# Nanobody edits against a TrmB N-terminal domain protein

The target was an archaeal (Thermoproteota) transcription regulator TrmB N-terminal domain-containing protein.

Target sequence: MNLPKTLSEKLFASIEEILKLPKSAIYILQVLSKEKEATIEKLMELANISRRTAHECLKKMRDYGLVKRKASEIEGRLRYVYFLAPLPEIIEVLRKTLQRKLKNLEELQKRLGDEQNE

Starting nanobody, numbered sequentially like the target: EVQLVESGGGLVQAGGSLGLSCSASGLTFSSNAMGWYRQAPGKQREFVARILSDGSTNYADTVKGRFTISRDNAKNTVYLQMNSLKPEDTAVYYCSSLGPDGSDYWGQGTLVTVSS

Modelled complex:
């Protein structure tokens, strides 16, 4: 994914705010926006995080659909290489999350209205 | 401790078949990608075949149609069935394992010699 810096900063701020991801996950997203794809070792280096933290964040982001991986041959070794999901898929994740939050708020609003009528 | 132990290597005539196996211990086998690599004398180690945790496979062009990788998660074992062997297949064959966290491991290798 190649986005202008200002747009990518706004996207990652939205991801952090909407999904409540830890800072380590946001650091990984920032690295992937610049490197296009990276091994976990590269992410550990560039985001200055442990293997355990990188693995946990990558798993969570893959479960959300923000990050994908593929197996690749690098220097004669099999490695997982991580990359950002396509922008439309990332936006859809955010949109679905906001829809759920809006629905929850609408249900609360209905309950408050019902209690006022009683 | 993680251990990968290859077996099944030996001497075989060109056109023949040979089955390799690799037993894994000390890891969560079903979560790992498994692979086979080989190194001929004086050459760099090269990819042969891999099988991911979801069962999907990939092969080097030089072995497609002749070699088959498979796995048995209950036995923590990955296999390489080699058919229609050629002298060019002569090499030490190595088993490899890649964990979901990026950790990788290698076996000691098993020698396959294909005589003409």
């Amino acid at each position: 994914m190649n986005l202008p810096k200002t747009l990518s900063e706004k996207l990652f701020a939205s991801i952090e705010e909407i999904l409540k991801l830890p800072k380590s996950a946001i650091y990984i997203l920032q690295v992937l926006s610049k490197e296009k794809e990276a091994t976990i070792e590269k992410l550990m280096e560039l985001a200055n995080i442990s293997r355990r933290t990188a693995h946990e964040c990558l798993k969570k982001m893959r479960d959300y659909g923000l990050v994908k991986r593929k197996a690749s041959e690098i220097e004669g070794r099999l490695r997982y290489v991580y990359f950002l999901a396509p922008l439309p898929e990332i936006i859809e994740v955010l949109r679905k999350t906001l829809q759920r939050k809006l629905k929850n708020l609408e249900e609360l609003q209905k309950r408050l209205g019902d209690e006022q009528n009683e | 401790e993680v251990q990968l132990v290859e077996s099944g290597g030996g001497l075989v005539q060109a056109g023949g078949s040979l089955g390799l196996s690799c037993s894994a211990s000390g890891l969560t086998f079903s979560s790992n990608a498994m692979g086979w690599y080989r190194q001929a004398p004086g050459k760099q180690r090269e990819f042969v075949a891999r099988i991911l945790s979801d069962g999907s496979t990939n092969y080097a062009d030089t072995v497609k149609g002749r070699f088959t990788i498979s796995r048995d998660n209950a036995k923590n074992t990955v296999y390489l069935q080699m058919n229609s062997l050629k002298p060019e297949d002569t090499a030490v064959y190595y088993c490899s394992s890649l964990g979901p966290d990026g950790s990788d491991y290698w076996g000691q290798g098993t020698l396959v010699t294909v005589s003409s």

All structures and binding effects here were computed, and would need confirming by experiment.

## CDR3 and neighbouring CDR1

The binder was first changed by P100→V and D101→A, and what followed was a predicted impairment of binding. In the reference, the best design so far, P100 lay against target H55 and hydrogen-bonded through its backbone to target R69. D101 also rested on H55, with a backbone bond to target R51. The variant could not be placed reliably. Losing proline's rigidity or aspartate's charge could each have unsettled CDR3.

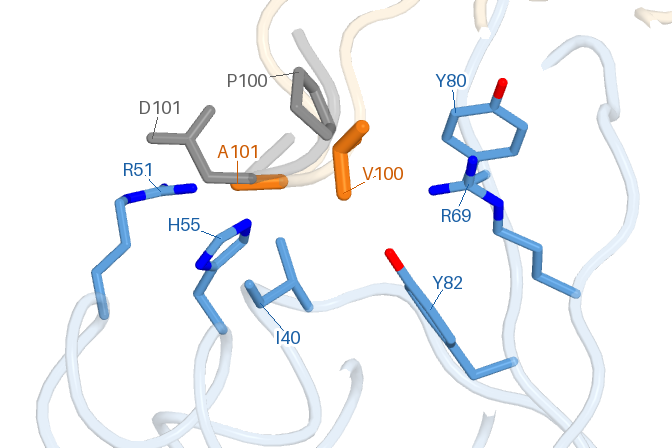
P100→V and D101→A near target R51, H55 and R69, with old side chains gray, new ones orange and target residues blue. These views use one predicted model apiece and draw its polar contacts as dashes; the discussion ignores those that don't recur across predictions.

Set against the reference, the L98→I variant was predicted to be inferior. L98 nestled against target strand residues L78, R79 and Y80, whereas the isoleucine version had no dependable docking position. Both side chains are equally large and similarly greasy, so the earlier branching of isoleucine may have spoiled the fit.

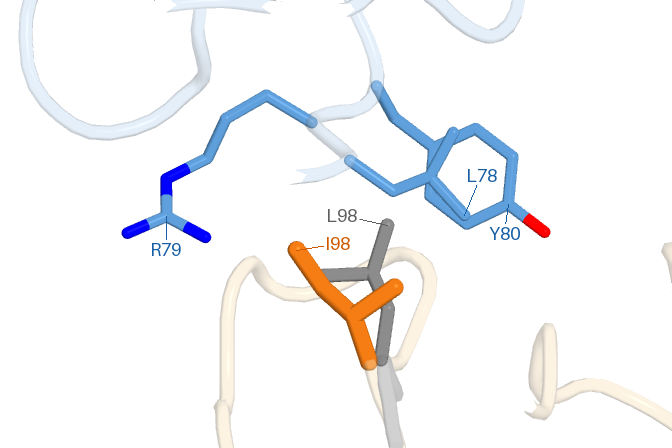
L98→I beside target L78, R79 and Y80.

Given L98→F and G102→Q, the model expected diminished binding. Phenylalanine enlarged the side chain facing the target strand, and glutamine replaced a glycine that only grazed target I40, E41 and R51. No trustworthy complex emerged, so neither edit could be singled out.

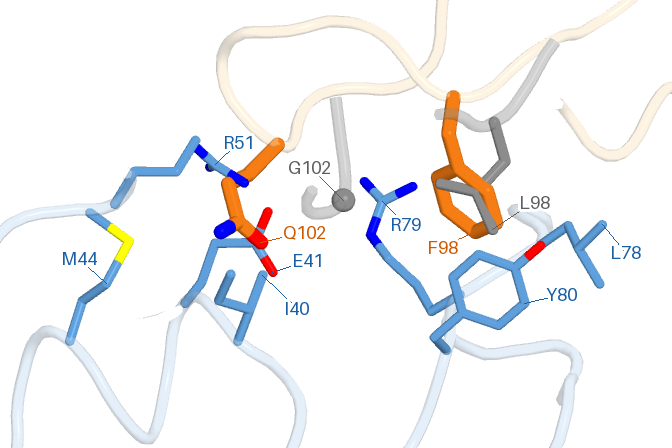
L98→F and G102→Q overlaid on the earlier pose, near target I40, E41, R51 and L78 to Y80.

The pair S103→E and D104→Y appeared to leave predicted affinity lower. S103 had just brushed target R51, but D104 formed salt bridges with target R77 and R79. The variant's placement was uncertain. Tyrosine cannot supply that charge pairing, and an acid one position earlier apparently did not compensate.

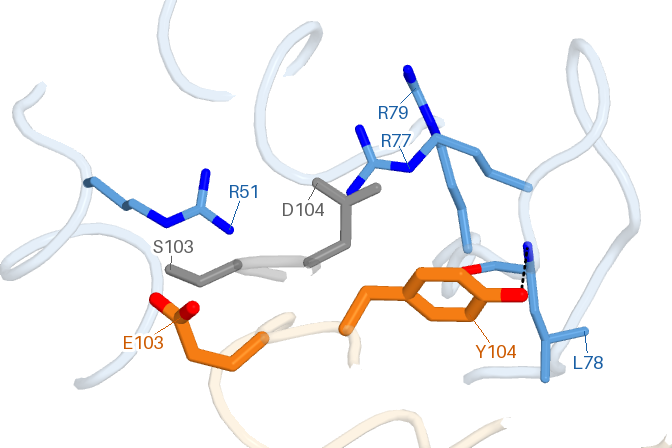
S103→E and D104→Y near target R51, R77 and R79.

Next came A33→V in CDR1 with D101→G, and predicted binding suffered. A33 had only slight contact with target L78 and Y80, while glycine removed the side chain that lay on target H55. A looser CDR3 was a plausible cause, but the docking was too doubtful to tell.

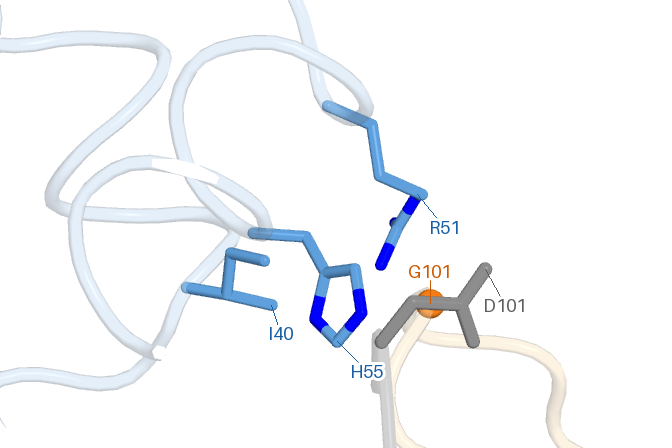
D101→G overlaid on the earlier pose, near target I40, R51 and H55.

The D101→N variant also compared poorly with the reference in predicted binding. Asparagine keeps roughly the shape of aspartate without its charge, yet the model found no convincing arrangement. This suggested that negative charge was useful near target R51 and H55, even though D101 had made no salt bridge.

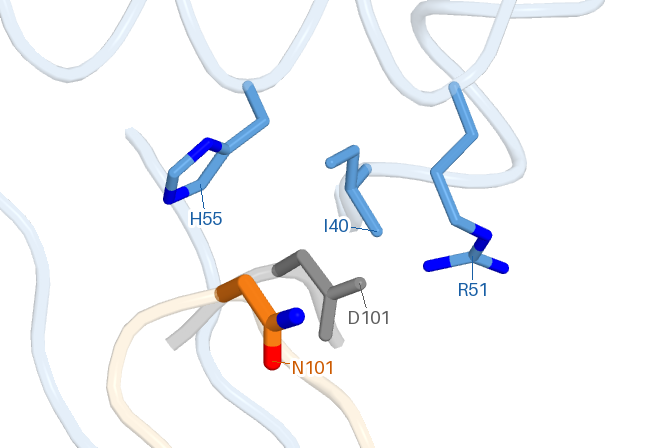
D101→N near target I40, R51 and H55.

With L98→Y, the model expected weaker binding. Leucine's snug contact with target L78, R79 and Y80 gave way to an unreliable placement. As with isoleucine, the site seemed sensitive to side-chain shape.

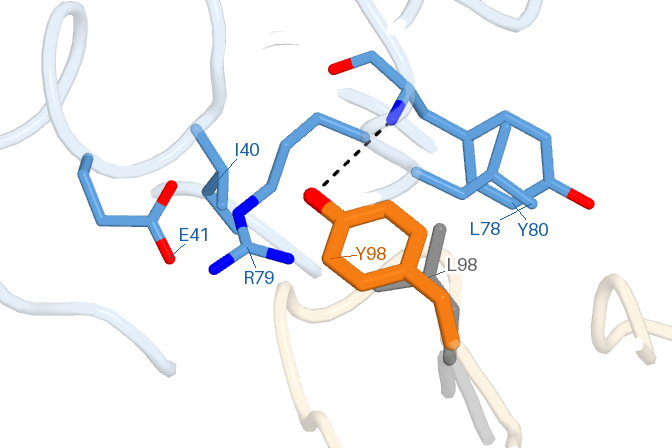
L98→Y near target L78, R79 and Y80.

Together, G102→D and S103→T appeared to leave predicted affinity far higher, and this variant became the reference. Where glycine had hardly reached the target, D102 settled against target I40, Y80 and Y82. It hydrogen-bonded to Y82 and, through its own backbone, to target R79. T103 only skimmed target R51 and R79.

The framework engaged more closely too: binder Y37 now leaned on target L78, and binder R45 bonded to the backbone of target G76. A short carboxylate suits a tyrosine hydroxyl, so the contacts pointed toward D102, although neither edit was tested alone.

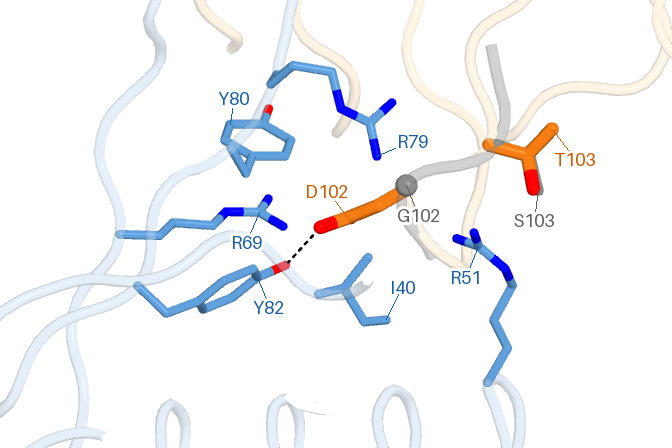
G102→D and S103→T among target I40, R51, R79, Y80 and Y82.

## CDR1 and CDR2 along the target strands

The new reference was changed by G35→A in CDR1 and R50→G in CDR2, which impaired predicted binding. Position 35 remained in marginal contact with target L78. R50 had lain across target A71 and L78, while glycine scarcely reached L78. Binder Y37 also lost its packing against target E73 and L78, and binder R45 lost its bond to target G76. The long arginine may have supported this whole face, though the added methyl at 35 could have contributed.

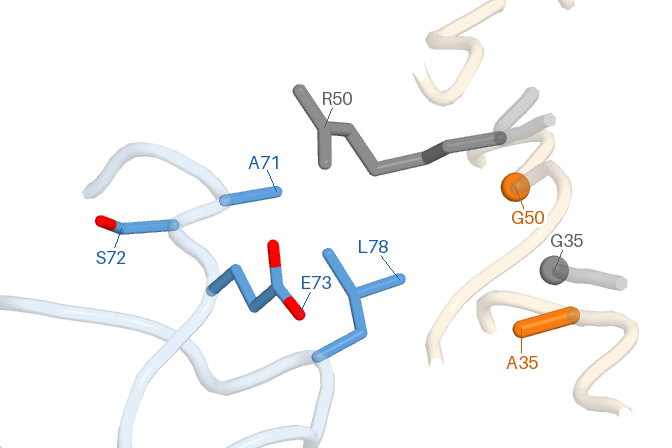
G35→A and R50→G near target A71, E73 and L78.

## CDR3 between the helices and strands

Against the reference, the D102→W variant was computed to be far inferior. Aspartate had fitted among target I40, Y80 and Y82 while making hydrogen bonds, and tryptophan yielded no credible complex. Despite its hydrophobic and aromatic neighbours, this spot probably wanted a compact hydrogen-bond acceptor rather than a large ring.

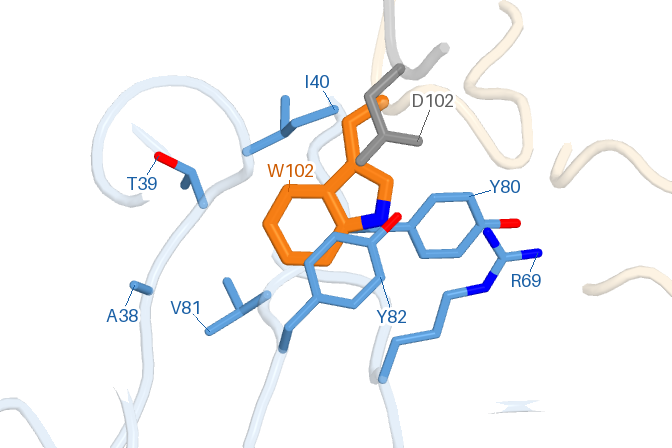
D102→W overlaid on the earlier pose, near target I40, Y80 and Y82.

Given L98→Y and D101→W, the model expected greatly diminished binding. Locally, both looked productive. Y98 kept leucine's contacts and bonded to the backbone of target Y80. W101 kept aspartate's contacts with target R51 and H55 and reached target R52, while binder D102 gained a backbone bond to R51.

However, framework Y37 lost its packing on target E73 and L78 and its bond to the L78 backbone. The bulkier loop may have gained its contacts by prying the framework away.

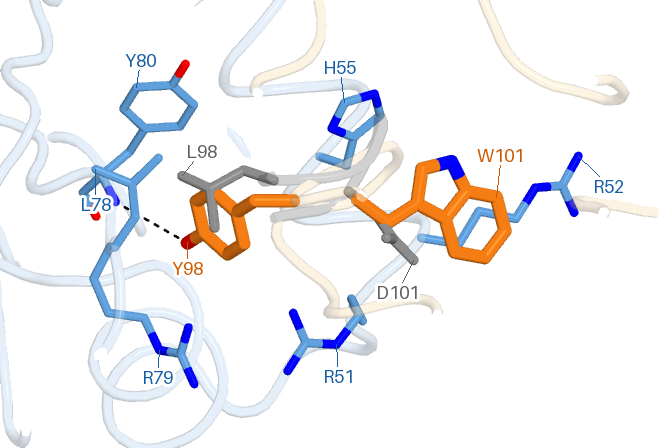
L98→Y and D101→W near target R51, R52, H55 and L78 to Y80.

The P100→D edit seemed to leave predicted affinity about where it was, and was not kept. In this reference, P100 bonded through its backbone to target H55. D100 instead made salt bridges with target R62 and R69 and a backbone bond to R69, while binder D101 stopped resting on target R51. The new charge pairs may only have offset those losses and the missing proline rigidity.

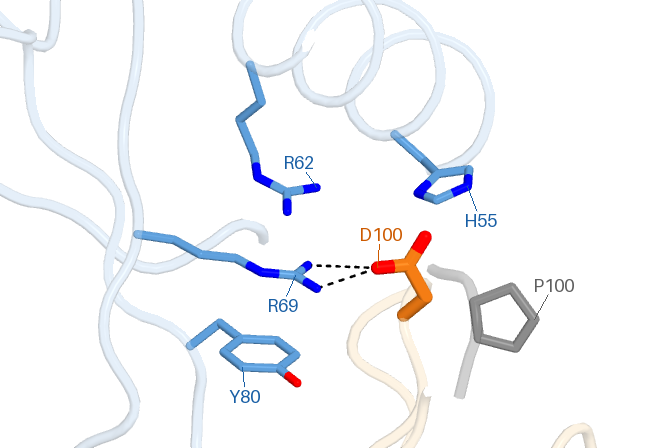
P100→D near target H55, R62 and R69.

When the binder was changed by D104→Q, a large predicted impairment followed. The salt bridges to target R77 and R79 disappeared, leaving glutamine in faint contact with target R77 and L78. Binder Y37, R45 and D101 also lost contacts with target L78, G76 and R51, respectively, and a new backbone bond from binder P100 to target R69 did not compensate. This lone edit was good evidence that the arginine pair favored an acidic partner.

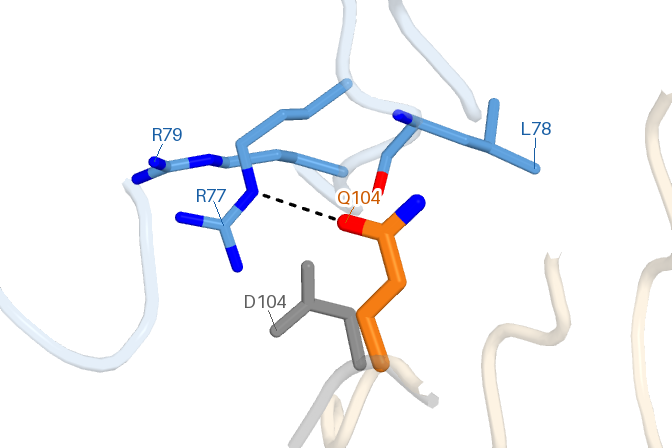
D104→Q beside target R77, L78 and R79.

## The loops around target A71 and Y80

The variant with S31→R in CDR1 and L52→G in CDR2 fell below the reference in predicted binding. S31 had grazed target R69 and Y80, and arginine grazed only Y80. L52 had covered target A71, whereas glycine made no lasting contact.

CDR3 adjusted as well. Binder P100 and D102 gained backbone bonds to target R69 and R51, respectively, but D101 lost its packing on target R51 and H55, and D102 its packing on Y80. Uncovering A71 was a likely cost, though the arginine's share was unknown.

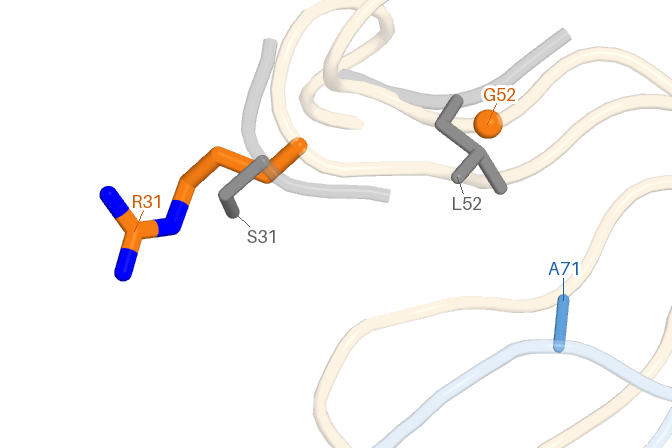
S31→R and L52→G, shown with target A71.

For L98→R with D102→E, the model expected much weaker binding. R98 bonded to the backbone of target L78, but replaced leucine's packing with a positive charge close to target R77 and R79. E102 kept the bond to target Y82, yet the longer acid came near target E41. Both edits thus brought like charges together, which probably hurt.

The binder also shifted. Its F47 and R50 picked up target G76 and its N58 bonded to target E73, while its Y37 lost hold of E73 and L78.

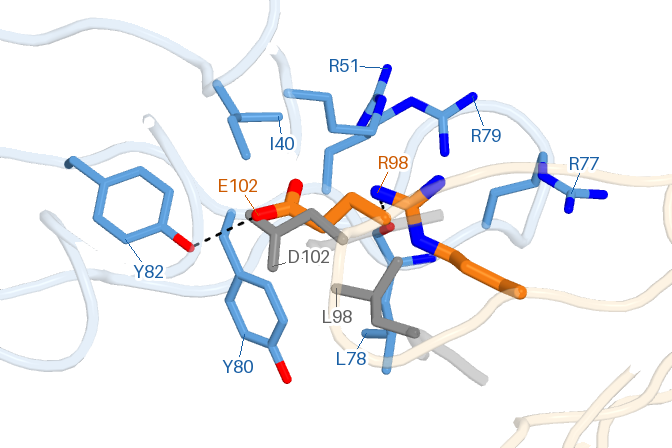
L98→R and D102→E near target I40, R77, R79, Y80 and Y82.

The G99→L edit appeared to leave predicted affinity higher, and it was carried forward. Neither glycine nor leucine touched the target consistently, so the contacts did not explain the gain. Leucine allows fewer backbone conformations and might have steadied CDR3, but that was conjecture.

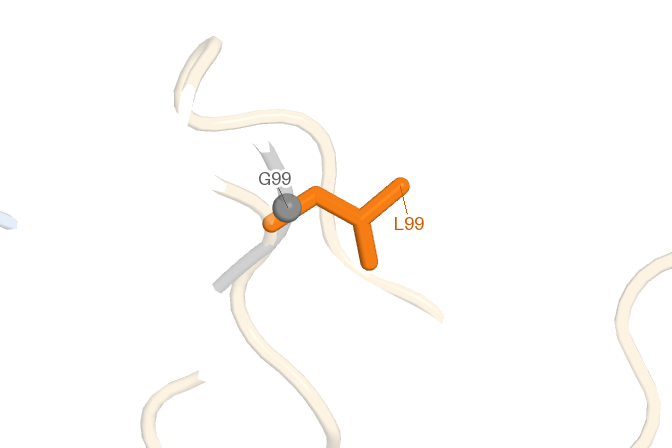
G99→L, with no target residue close enough to be drawn.

## What the target wants across the interface

The best design combined G102→D, S103→T and G99→L. It was predicted to bind far better than the starting nanobody, with moderate confidence in the modelled interface.

Final nanobody: EVQLVESGGGLVQAGGSLGLSCSASGLTFSSNAMGWYRQAPGKQREFVARILSDGSTNYADTVKGRFTISRDNAKNTVYLQMNSLKPEDTAVYYCSSLLPDDTDYWGQGTLVTVSS

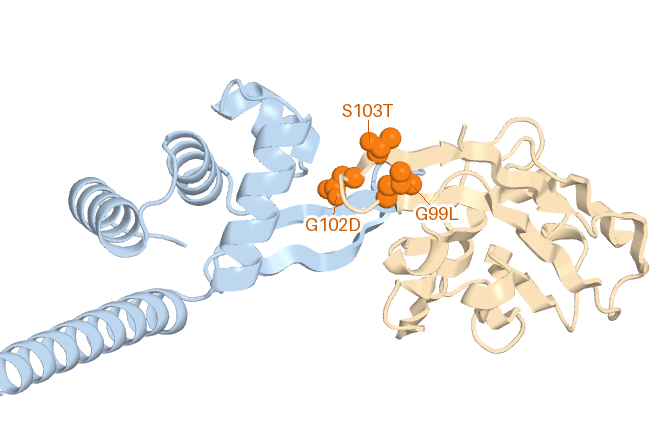
The whole final complex, with the target pale blue, the binder pale orange and side chains that differ from the start as orange spheres.

The predictions favored a binder that gripped the target's R77 to Y82 strand. That meant leucine at binder 98 against target L78 to Y80, a short acid at 102 among target I40, Y80 and Y82, and an acid at 104 for target R77 and R79. Aspartate was also preferred at binder 101, beside target R51 and H55. Position 100 accepted proline or aspartate, and leucine beat glycine at 99.

Outside CDR3, the predictions favored keeping R50 and L52 over target A71, though each was only edited alongside another residue. The framework was never edited, but binder Y37 lost contact with target L78 in several poorer variants. In the final model it lay against target E73 and G76 to L78, with binder R45, F47 and W106 meeting target G76, E73 and R77, respectively.

The changes to avoid, by these predictions, were large rings at binder 98, 101 or 102, neutral replacements for the acids at 101 and 104, and like charges near target R77, R79 or E41. Extra loop contacts did not pay when the framework lost its hold.